Editing an antibody against transmembrane protein 256 homolog

The target is the transmembrane protein 256 homolog from Magnoliopsida; the sequence may be one domain of it: MDPRLWHKVAALSALGLGSYGAHGFKPKNPSYKEVWHTASLYHLVHTAALLAAPITSRPNIFGGLLTTGIVTFSGTCYAVAYLEDRTYSRLAPIGGFAFIGAWASLLF
The starting antibody Fv, with H: for the heavy chain, L: for the light chain, and residues numbered sequentially along each: VH: EVQLQESGPSLVKPSQTLSLTCSVTGDSVEFFPWSWIRKFPGNKLEYMGYILLFGYTDYHPSLKSRISITRDTSKNQYYLQLNSVTTEDTATYYCARTASGYWGQGTSVTVSS VL: DIVLTQSPATLSVTPGDSVSLSCRASQSVSDDLHWYQQKSHESPRLLIKYATTLLSGIPSRFSGSGSGTDFTLSINSVETEDFGMYFCQQVHSEARTFGGGTKLEIK

Predicted complex (target, then binder):
Amino acid sequence: MDPRLWHKVAALSALGLGSYGAHGFKPKNPSYKEVWHTASLYHLVHTAALLAAPITSRPNIFGGLLTTGIVTFSGTCYAVAYLEDRTYSRLAPIGGFAFIGAWASLLF
Amino acid sequence: EVQLQESGPSLVKPSQTLSLTCSVTGDSVEFFPWSWIRKFPGNKLEYMGYILLFGYTDYHPSLKSRISITRDTSKNQYYLQLNSVTTEDTATYYCARTASGYWGQGTSVTVSS
Amino acid sequence: DIVLTQSPATLSVTPGDSVSLSCRASQSVSDDLHWYQQKSHESPRLLIKYATTLLSGIPSRFSGSGSGTDFTLSINSVETEDFGMYFCQQVHSEARTFGGGTKLEIK
């Protein structure tokens, strides 16, 4: 997939899922609206960071790790909220390490 | 409709490995957390562990050294292996989708010489 | 290890009575507690997840409350189909410990 397409897919999905969270998401336990909001926040913030990938020294590593972090961290949080099943949160550290790796790659 | 069915031996000798199969229909073993639970004589339940997306597993701390939960997505099955069994592992073993109402009927396993 | 203590061990009631079953954790489990029902010759059935959330298909006469260390399963107007064993399970730690159970039986 073209790296420029990653930004567009990430941005459109972040806006769509954020809009769904605000207007369509009706969980049995209302606390899951906050989990969805956290997922959307991290999704959007790291999508914005992904715009900088082309100007970094290692665009494919930085962009790839950010994308992995978005999918595994925000995707995990969306799954927890939608299914109201916290078992999936066991996958969140994978996304956290991918984010750390992405930012660390700027040092080397 | 989601259905789970346990299968495997009803008798295992001490020090051997207990191997059980859970056959799943109506859902993919790839996506949801799939667990093993056992019920000892005297109505005591023990959660053994689960397998989740990407092959992530999590086990009861007392079983970590001898338990393995695996799956085969092409057969839509997941498996329990419990090594070095003793008579204290005699129980009814259940497979279940974690945090759901979907359980197998259970299979009785006796560990005896 | 987190120990869950269920009380009473046995509760004898007449259909139509309302009852409460207790589950006490040895340390805080936040709201990471599930309630199960197991009738004779059947597999356990999840009734309530995360202390208060009733599963789809479970009658509204069941409800859960509590957090931290003290949890209650309430059954408003017990029906004949409700008799059996009830277990709590904490999912706060890796052990995901079950309580010893409460037997709900006909008086």
Structures and outcomes alike are computed, not measured: each verdict on binding is a prediction drawn from a modelled interface.

1. What happens when a small polar residue in CDR-L2 becomes a large aromatic one, L:Thr53 to Trp? Result: the variant is a much poorer predicted binder, so the starting design remains the baseline. L:Thr53 rests against the target's Lys28, whereas the model cannot place L:Trp53 with confidence. The likely problem is bulk, since tryptophan is far larger than threonine.

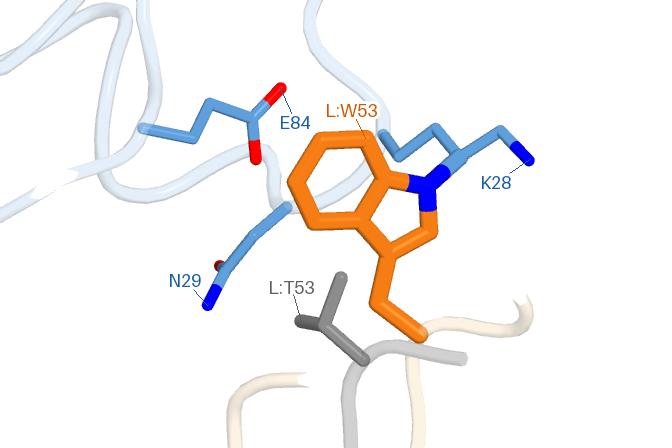
Close-up of L:Thr53 to Trp near the target's Lys28, Asn29 and Glu84, with the old side chain gray, the new one orange and the target's residues blue. The close-ups each come from a single predicted structure, whose polar contacts are dashed; only those that persist from model to model count as bonds in the text.

2. How does a larger aromatic ring fare in CDR-H2, with H:Phe54 to Trp? Result: predicted affinity increases, and H:Trp54 joins the baseline. H:Phe54 touches the target's Leu91; H:Trp54 keeps that contact and adds the target's Thr72 and Thr76. H:Phe31 also gains contacts with the target's Leu83 and Tyr88, and H:Leu52 with Thr87. The wider ring probably helps by covering more of the target's surface.

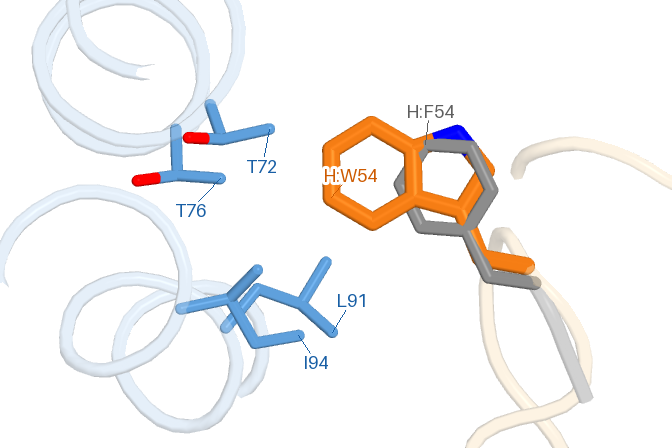
Close-up of H:Phe54 to Trp, with the target's Thr72, Thr76, Leu91 and Ile94.

3. Can CDR-H2 take an acid two positions further on, with H:Tyr56 to Glu? Result: the variant underperforms the baseline in silico by a wide margin, and H:Tyr56 stays. The tyrosine lies against the target's Arg90 and Leu91, but the glutamate has no reliable modelled position. An acid could in principle pair with Arg90, yet a charged side chain is a poor match for Leu91, which may be what counts here.

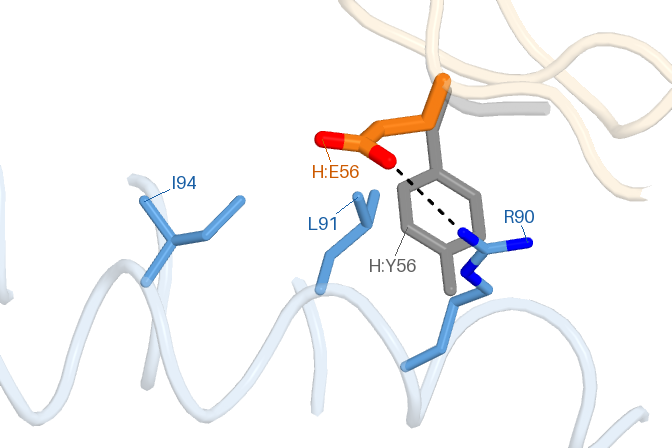
Close-up of H:Tyr56 to Glu, with the target's Arg90, Leu91 and Ile94.

4. Does a shorter acid change anything in CDR-L3, with L:Glu94 to Asp? Result: predicted affinity is about the same, and the baseline is unchanged. L:Glu94 has only a marginal contact with the target's Arg90, while L:Asp94 forms a salt bridge with it. L:Lys49 also gains contact with the target's Glu84. These additions don't translate into a predicted gain, and the contacts do not show why.

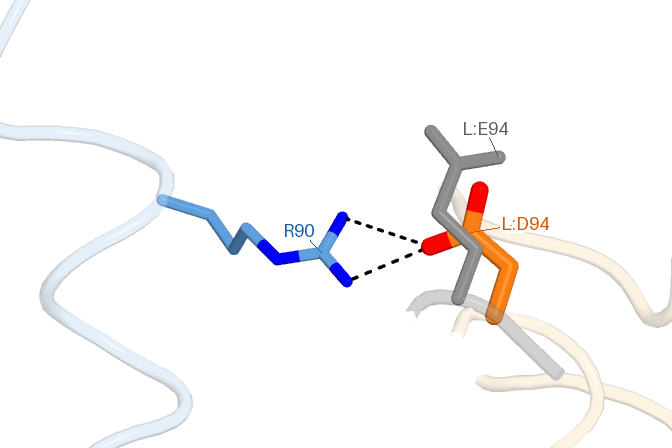
Close-up of L:Glu94 to Asp, with the target's Arg90.

5. What if an acid in CDR-L1 loses its charge but keeps its approximate size, with L:Asp31 to Asn? Result: predicted affinity is lower, so L:Asp31 stays. The aspartate forms a salt bridge with the target's Arg86; the asparagine manages only a hydrogen bond. Contacts from H:Phe31 to the target's Leu83 and Tyr88 also disappear. Losing the negative charge opposite an arginine is a plausible cause.

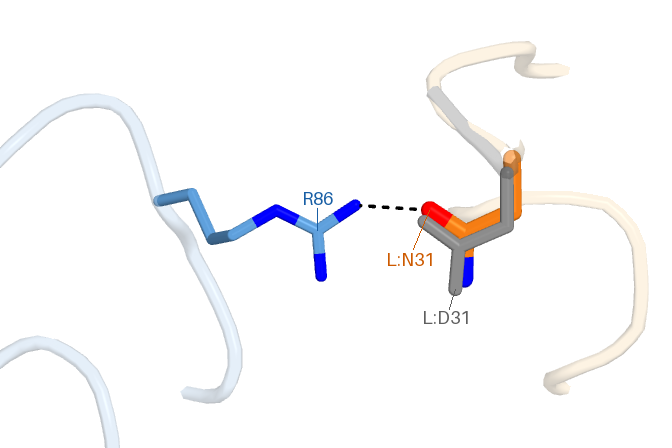
Close-up of L:Asp31 to Asn, with the target's Arg86.

6. How does CDR-H2 respond to two simultaneous replacements, H:Tyr50 to Leu and H:Leu53 to Pro? Result: the pair outperforms the baseline in silico, and both are carried forward. H:Leu50 still touches the target's Thr87, as H:Tyr50 did. H:Pro53 keeps the contact with the target's Leu91 and adds Tyr88. H:Phe31 loses its side-chain contacts with Leu83 and Tyr88, and H:Leu52 loses Tyr88. Both new residues are nonpolar and suit these neighbors, but the gain cannot be divided between them.

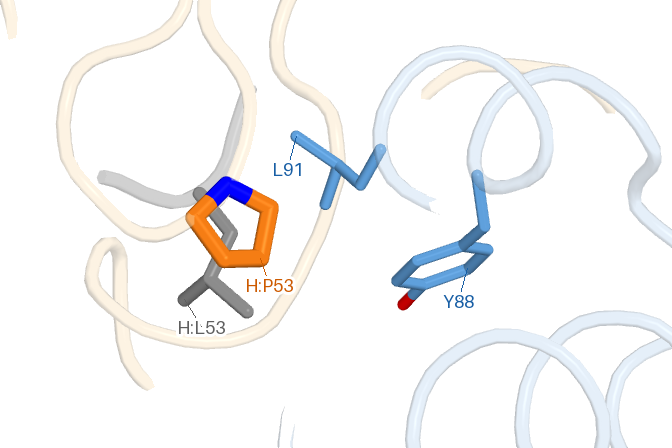
Close-up of H:Leu53 to Pro, with the target's Tyr88 and Leu91.

7. What does removing a single hydroxyl group do, with H:Tyr56 to Phe? Result: this variant is a better predicted binder, and H:Phe56 enters the baseline. H:Tyr56 touches the target's Arg90 and Leu91; H:Phe56 keeps Leu91 but exchanges Arg90 for Ile94. A fully nonpolar ring probably suits this leucine and isoleucine better, which also fits the poor showing of glutamate at the same position.

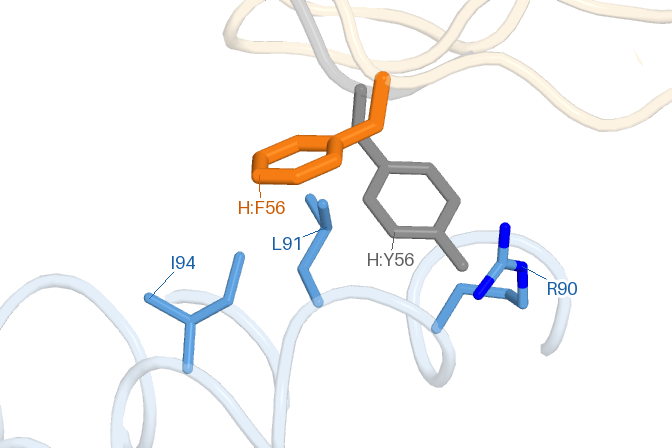
Close-up of H:Tyr56 to Phe, with the target's Arg90, Leu91 and Ile94.

8. What if a small polar residue in CDR-L2 becomes a positively charged one, L:Ser56 to Lys? Result: predicted affinity barely moves, and L:Ser56 is retained. The serine hydrogen-bonds to the target's Lys28, while the new lysine has little contact with it, as might be expected of two like charges. Since the prediction hardly changes, that hydrogen bond seems to contribute little.

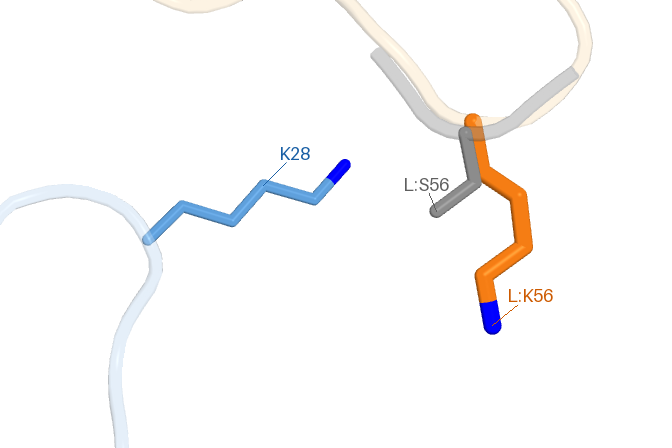
Close-up of L:Ser56 to Lys, with the target's Lys28.

9. Can two nonpolar residues in different heavy-chain loops change size together, with H:Phe32 to Trp and H:Leu52 to Val? Result: predicted affinity decreases sharply, and neither is kept. H:Phe32 sits against the target's Leu83, and H:Leu52 against Thr87, Arg90 and Leu91. Neither new side chain is placed with confidence. Both replacements preserve nonpolar character, so altered size is the likelier trouble, though the pair does not reveal which one matters.

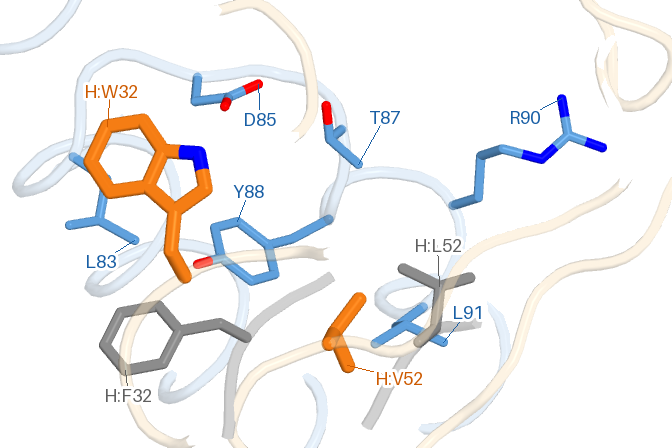
Close-up of H:Phe32 to Trp and H:Leu52 to Val, with the target's Leu83, Asp85, Thr87, Tyr88, Arg90 and Leu91.

10. What if H:Phe32 to Trp is instead paired with a light-chain replacement, L:Asp32 to Gln? Result: the variant is a far poorer predicted binder, and the baseline stands. H:Phe32 contacts the target's Leu83, and L:Asp32 forms a salt bridge with the target's Arg86. Both replacements lack a dependable modelled position. Glutamine cannot supply the aspartate's negative charge, a likely handicap, but the tryptophan may be equally to blame.

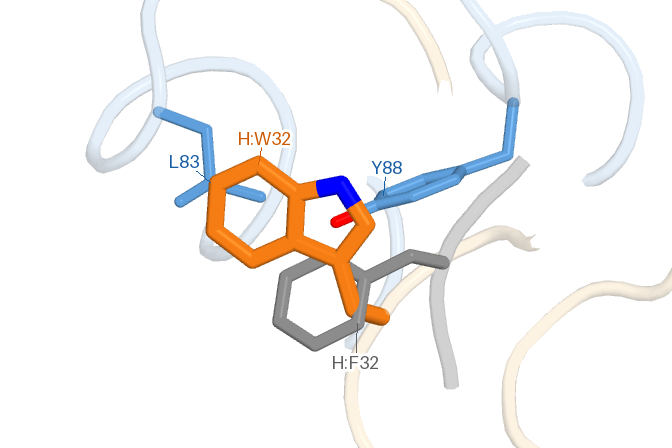
Close-up of H:Phe32 to Trp, with the target's Leu83 and Tyr88.

11. How do a bulky ring in CDR-H3 and an acid in CDR-L2 fare together, with H:Thr98 to Tyr and L:Leu54 to Glu? Result: the pair underperforms the baseline in silico by a large margin and is dropped. H:Thr98 hydrogen-bonds to the target's Asp85 and touches Thr87; L:Leu54 uses its backbone to hydrogen-bond to Lys28. Neither new residue has a confident placement. Tyrosine's extra bulk may be a burden, but the two effects cannot be separated.

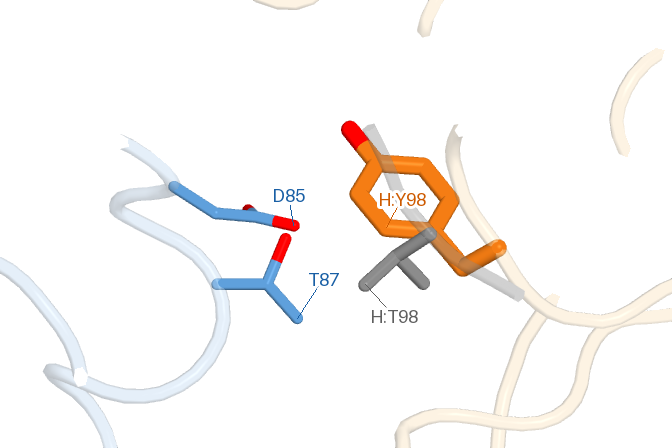
Close-up of H:Thr98 to Tyr, with the target's Asp85 and Thr87.

12. Could a large aromatic side chain take the place of the CDR-L1 acid, with L:Asp31 to Trp? Result: predicted affinity decreases, and L:Asp31 stays. Its salt bridge with the target's Arg86 vanishes, and the tryptophan finds no lasting contact with the target. Together with the asparagine variant, this suggests that negative charge is valuable here.

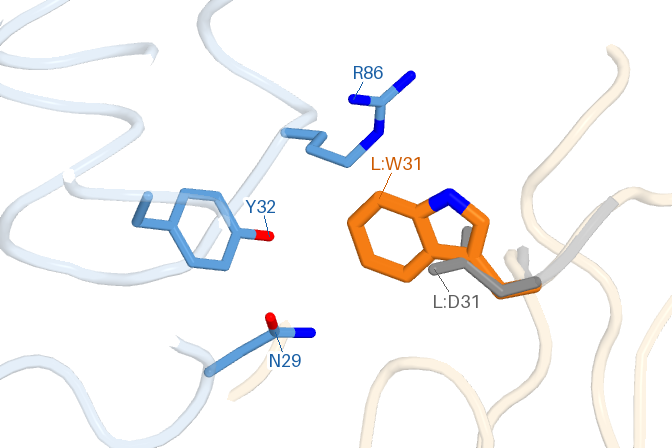
Close-up of L:Asp31 to Trp, with the target's Asn29, Tyr32 and Arg86.

13. What does a smaller nonpolar side chain do in CDR-H1, with H:Phe32 to Val? Result: the variant is a poorer predicted binder, leaving H:Phe32 in place. The phenylalanine touches the target's Leu83; the valine touches Tyr88 instead. H:Pro53 loses its contact with Tyr88, and H:Thr98 its contact with Thr87. Valine is probably too small to replace the aromatic ring.

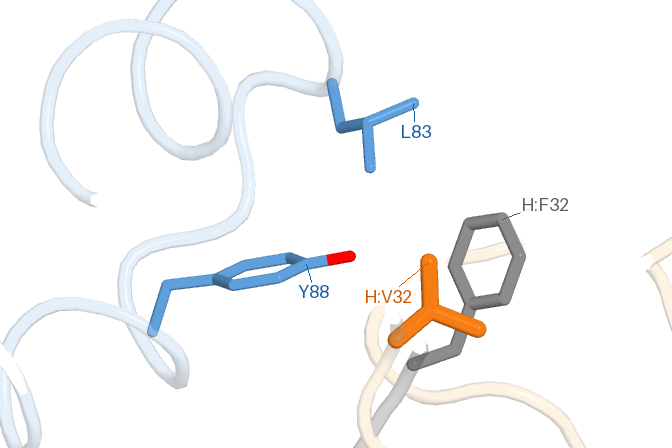
Close-up of H:Phe32 to Val, with the target's Leu83 and Tyr88.

14. What follows from changing CDR-H3 and CDR-L2 together, with H:Ala99 to His and L:Tyr50 to Glu? Result: predicted affinity is much lower, and both are rejected. H:Ala99 touches the target's Asp85, while H:His99 hydrogen-bonds to Thr87. L:Tyr50 contacts Arg86 and hydrogen-bonds to its backbone; L:Glu50 turns to Asn29 and Tyr32. H:Thr98 loses its contacts with Asp85 and Thr87, and L:Lys49 its hydrogen bond to the backbone of Leu83. The new bonds apparently don't repay those losses, but neither replacement can be singled out.

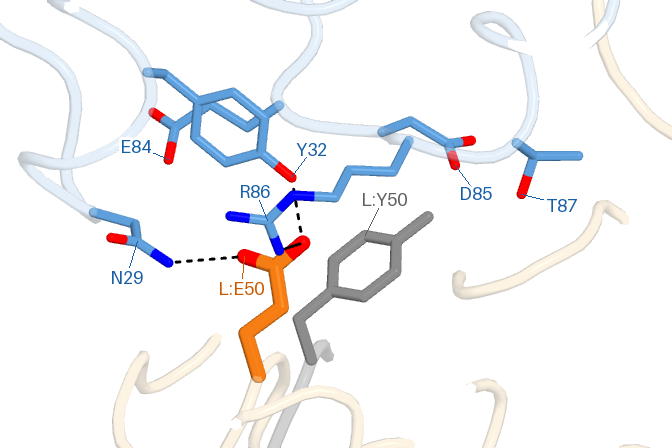
Close-up of L:Tyr50 to Glu, with the target's Asn29, Tyr32, Glu84, Asp85, Arg86 and Thr87.

15. Can the proline in CDR-H2 give way to a large aromatic residue, with H:Pro53 to Phe? Result: the variant is a much poorer predicted binder, so H:Pro53 remains. H:Phe53 keeps the proline's contacts with the target's Tyr88 and Leu91 and adds Ala79. L:Tyr50 also gains a hydrogen bond to Asp85. However, H:Leu52 loses Thr87, and H:Thr98 loses both Asp85 and Thr87. The larger ring may disturb its surroundings, outweighing its own added contact.

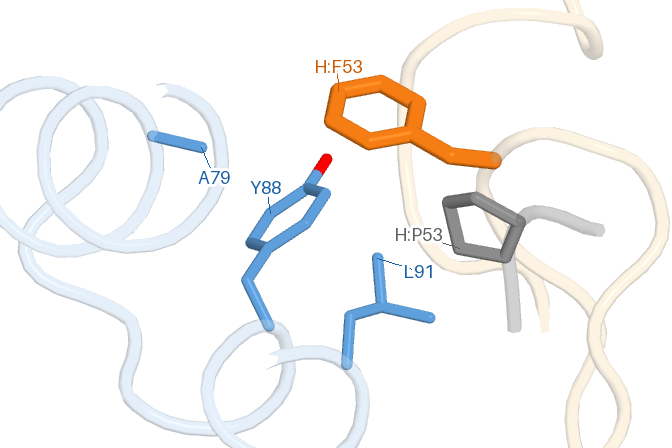
Close-up of H:Pro53 to Phe, with the target's Ala79, Tyr88 and Leu91.

The best design overall is therefore the baseline set by variant 7, with H:Leu50, H:Pro53, H:Trp54 and H:Phe56. It is a far better predicted binder than the starting design, although its modelled interface is only moderately confident: VH: EVQLQESGPSLVKPSQTLSLTCSVTGDSVEFFPWSWIRKFPGNKLEYMGLILPWGFTDYHPSLKSRISITRDTSKNQYYLQLNSVTTEDTATYYCARTASGYWGQGTSVTVSS VL: DIVLTQSPATLSVTPGDSVSLSCRASQSVSDDLHWYQQKSHESPRLLIKYATTLLSGIPSRFSGSGSGTDFTLSINSVETEDFGMYFCQQVHSEARTFGGGTKLEIK

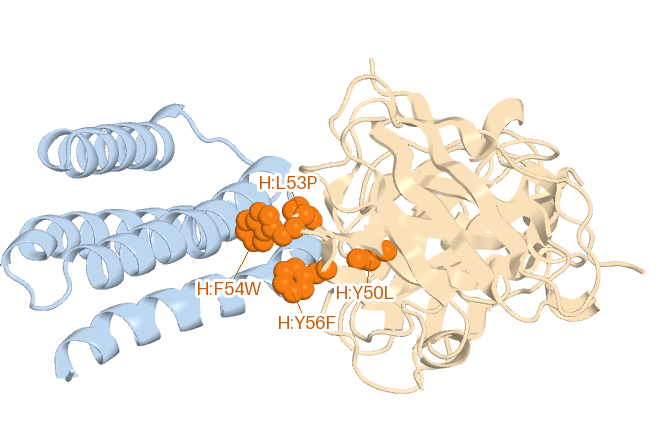
The whole final complex, with the target pale blue, the binder pale orange and the side chains that differ from the start shown as orange spheres.

What this target wants from a binder

The predictions favor a nonpolar CDR-H2 against the target's Leu91 and its neighbors. At H:54, tryptophan is preferred to phenylalanine. At H:56, phenylalanine is preferred to tyrosine, and glutamate is strongly disfavored. H:Leu50 and H:Pro53 work as a pair whose separate contributions are unknown, but phenylalanine is a poor choice at H:53. More aromatic surface is therefore not always better.

In CDR-H1, H:Phe32 is preferred to valine beside the target's Leu83. Tryptophan there appears only in strongly disfavored pairs, so its own effect remains uncertain.

On the light chain, the predictions favor a negative charge at L:31, facing the target's Arg86: both asparagine and tryptophan do worse. L:Asp32 makes a similar salt bridge, but its importance is not isolated. Near Lys28, tryptophan at L:53 is best avoided, while L:56 tolerates either serine or lysine. L:94 accepts either acid.

H:Thr98, H:Ala99, L:Tyr50 and L:Leu54 are safest left alone, since the pairs that alter them do much worse, though no single replacement there has been tested.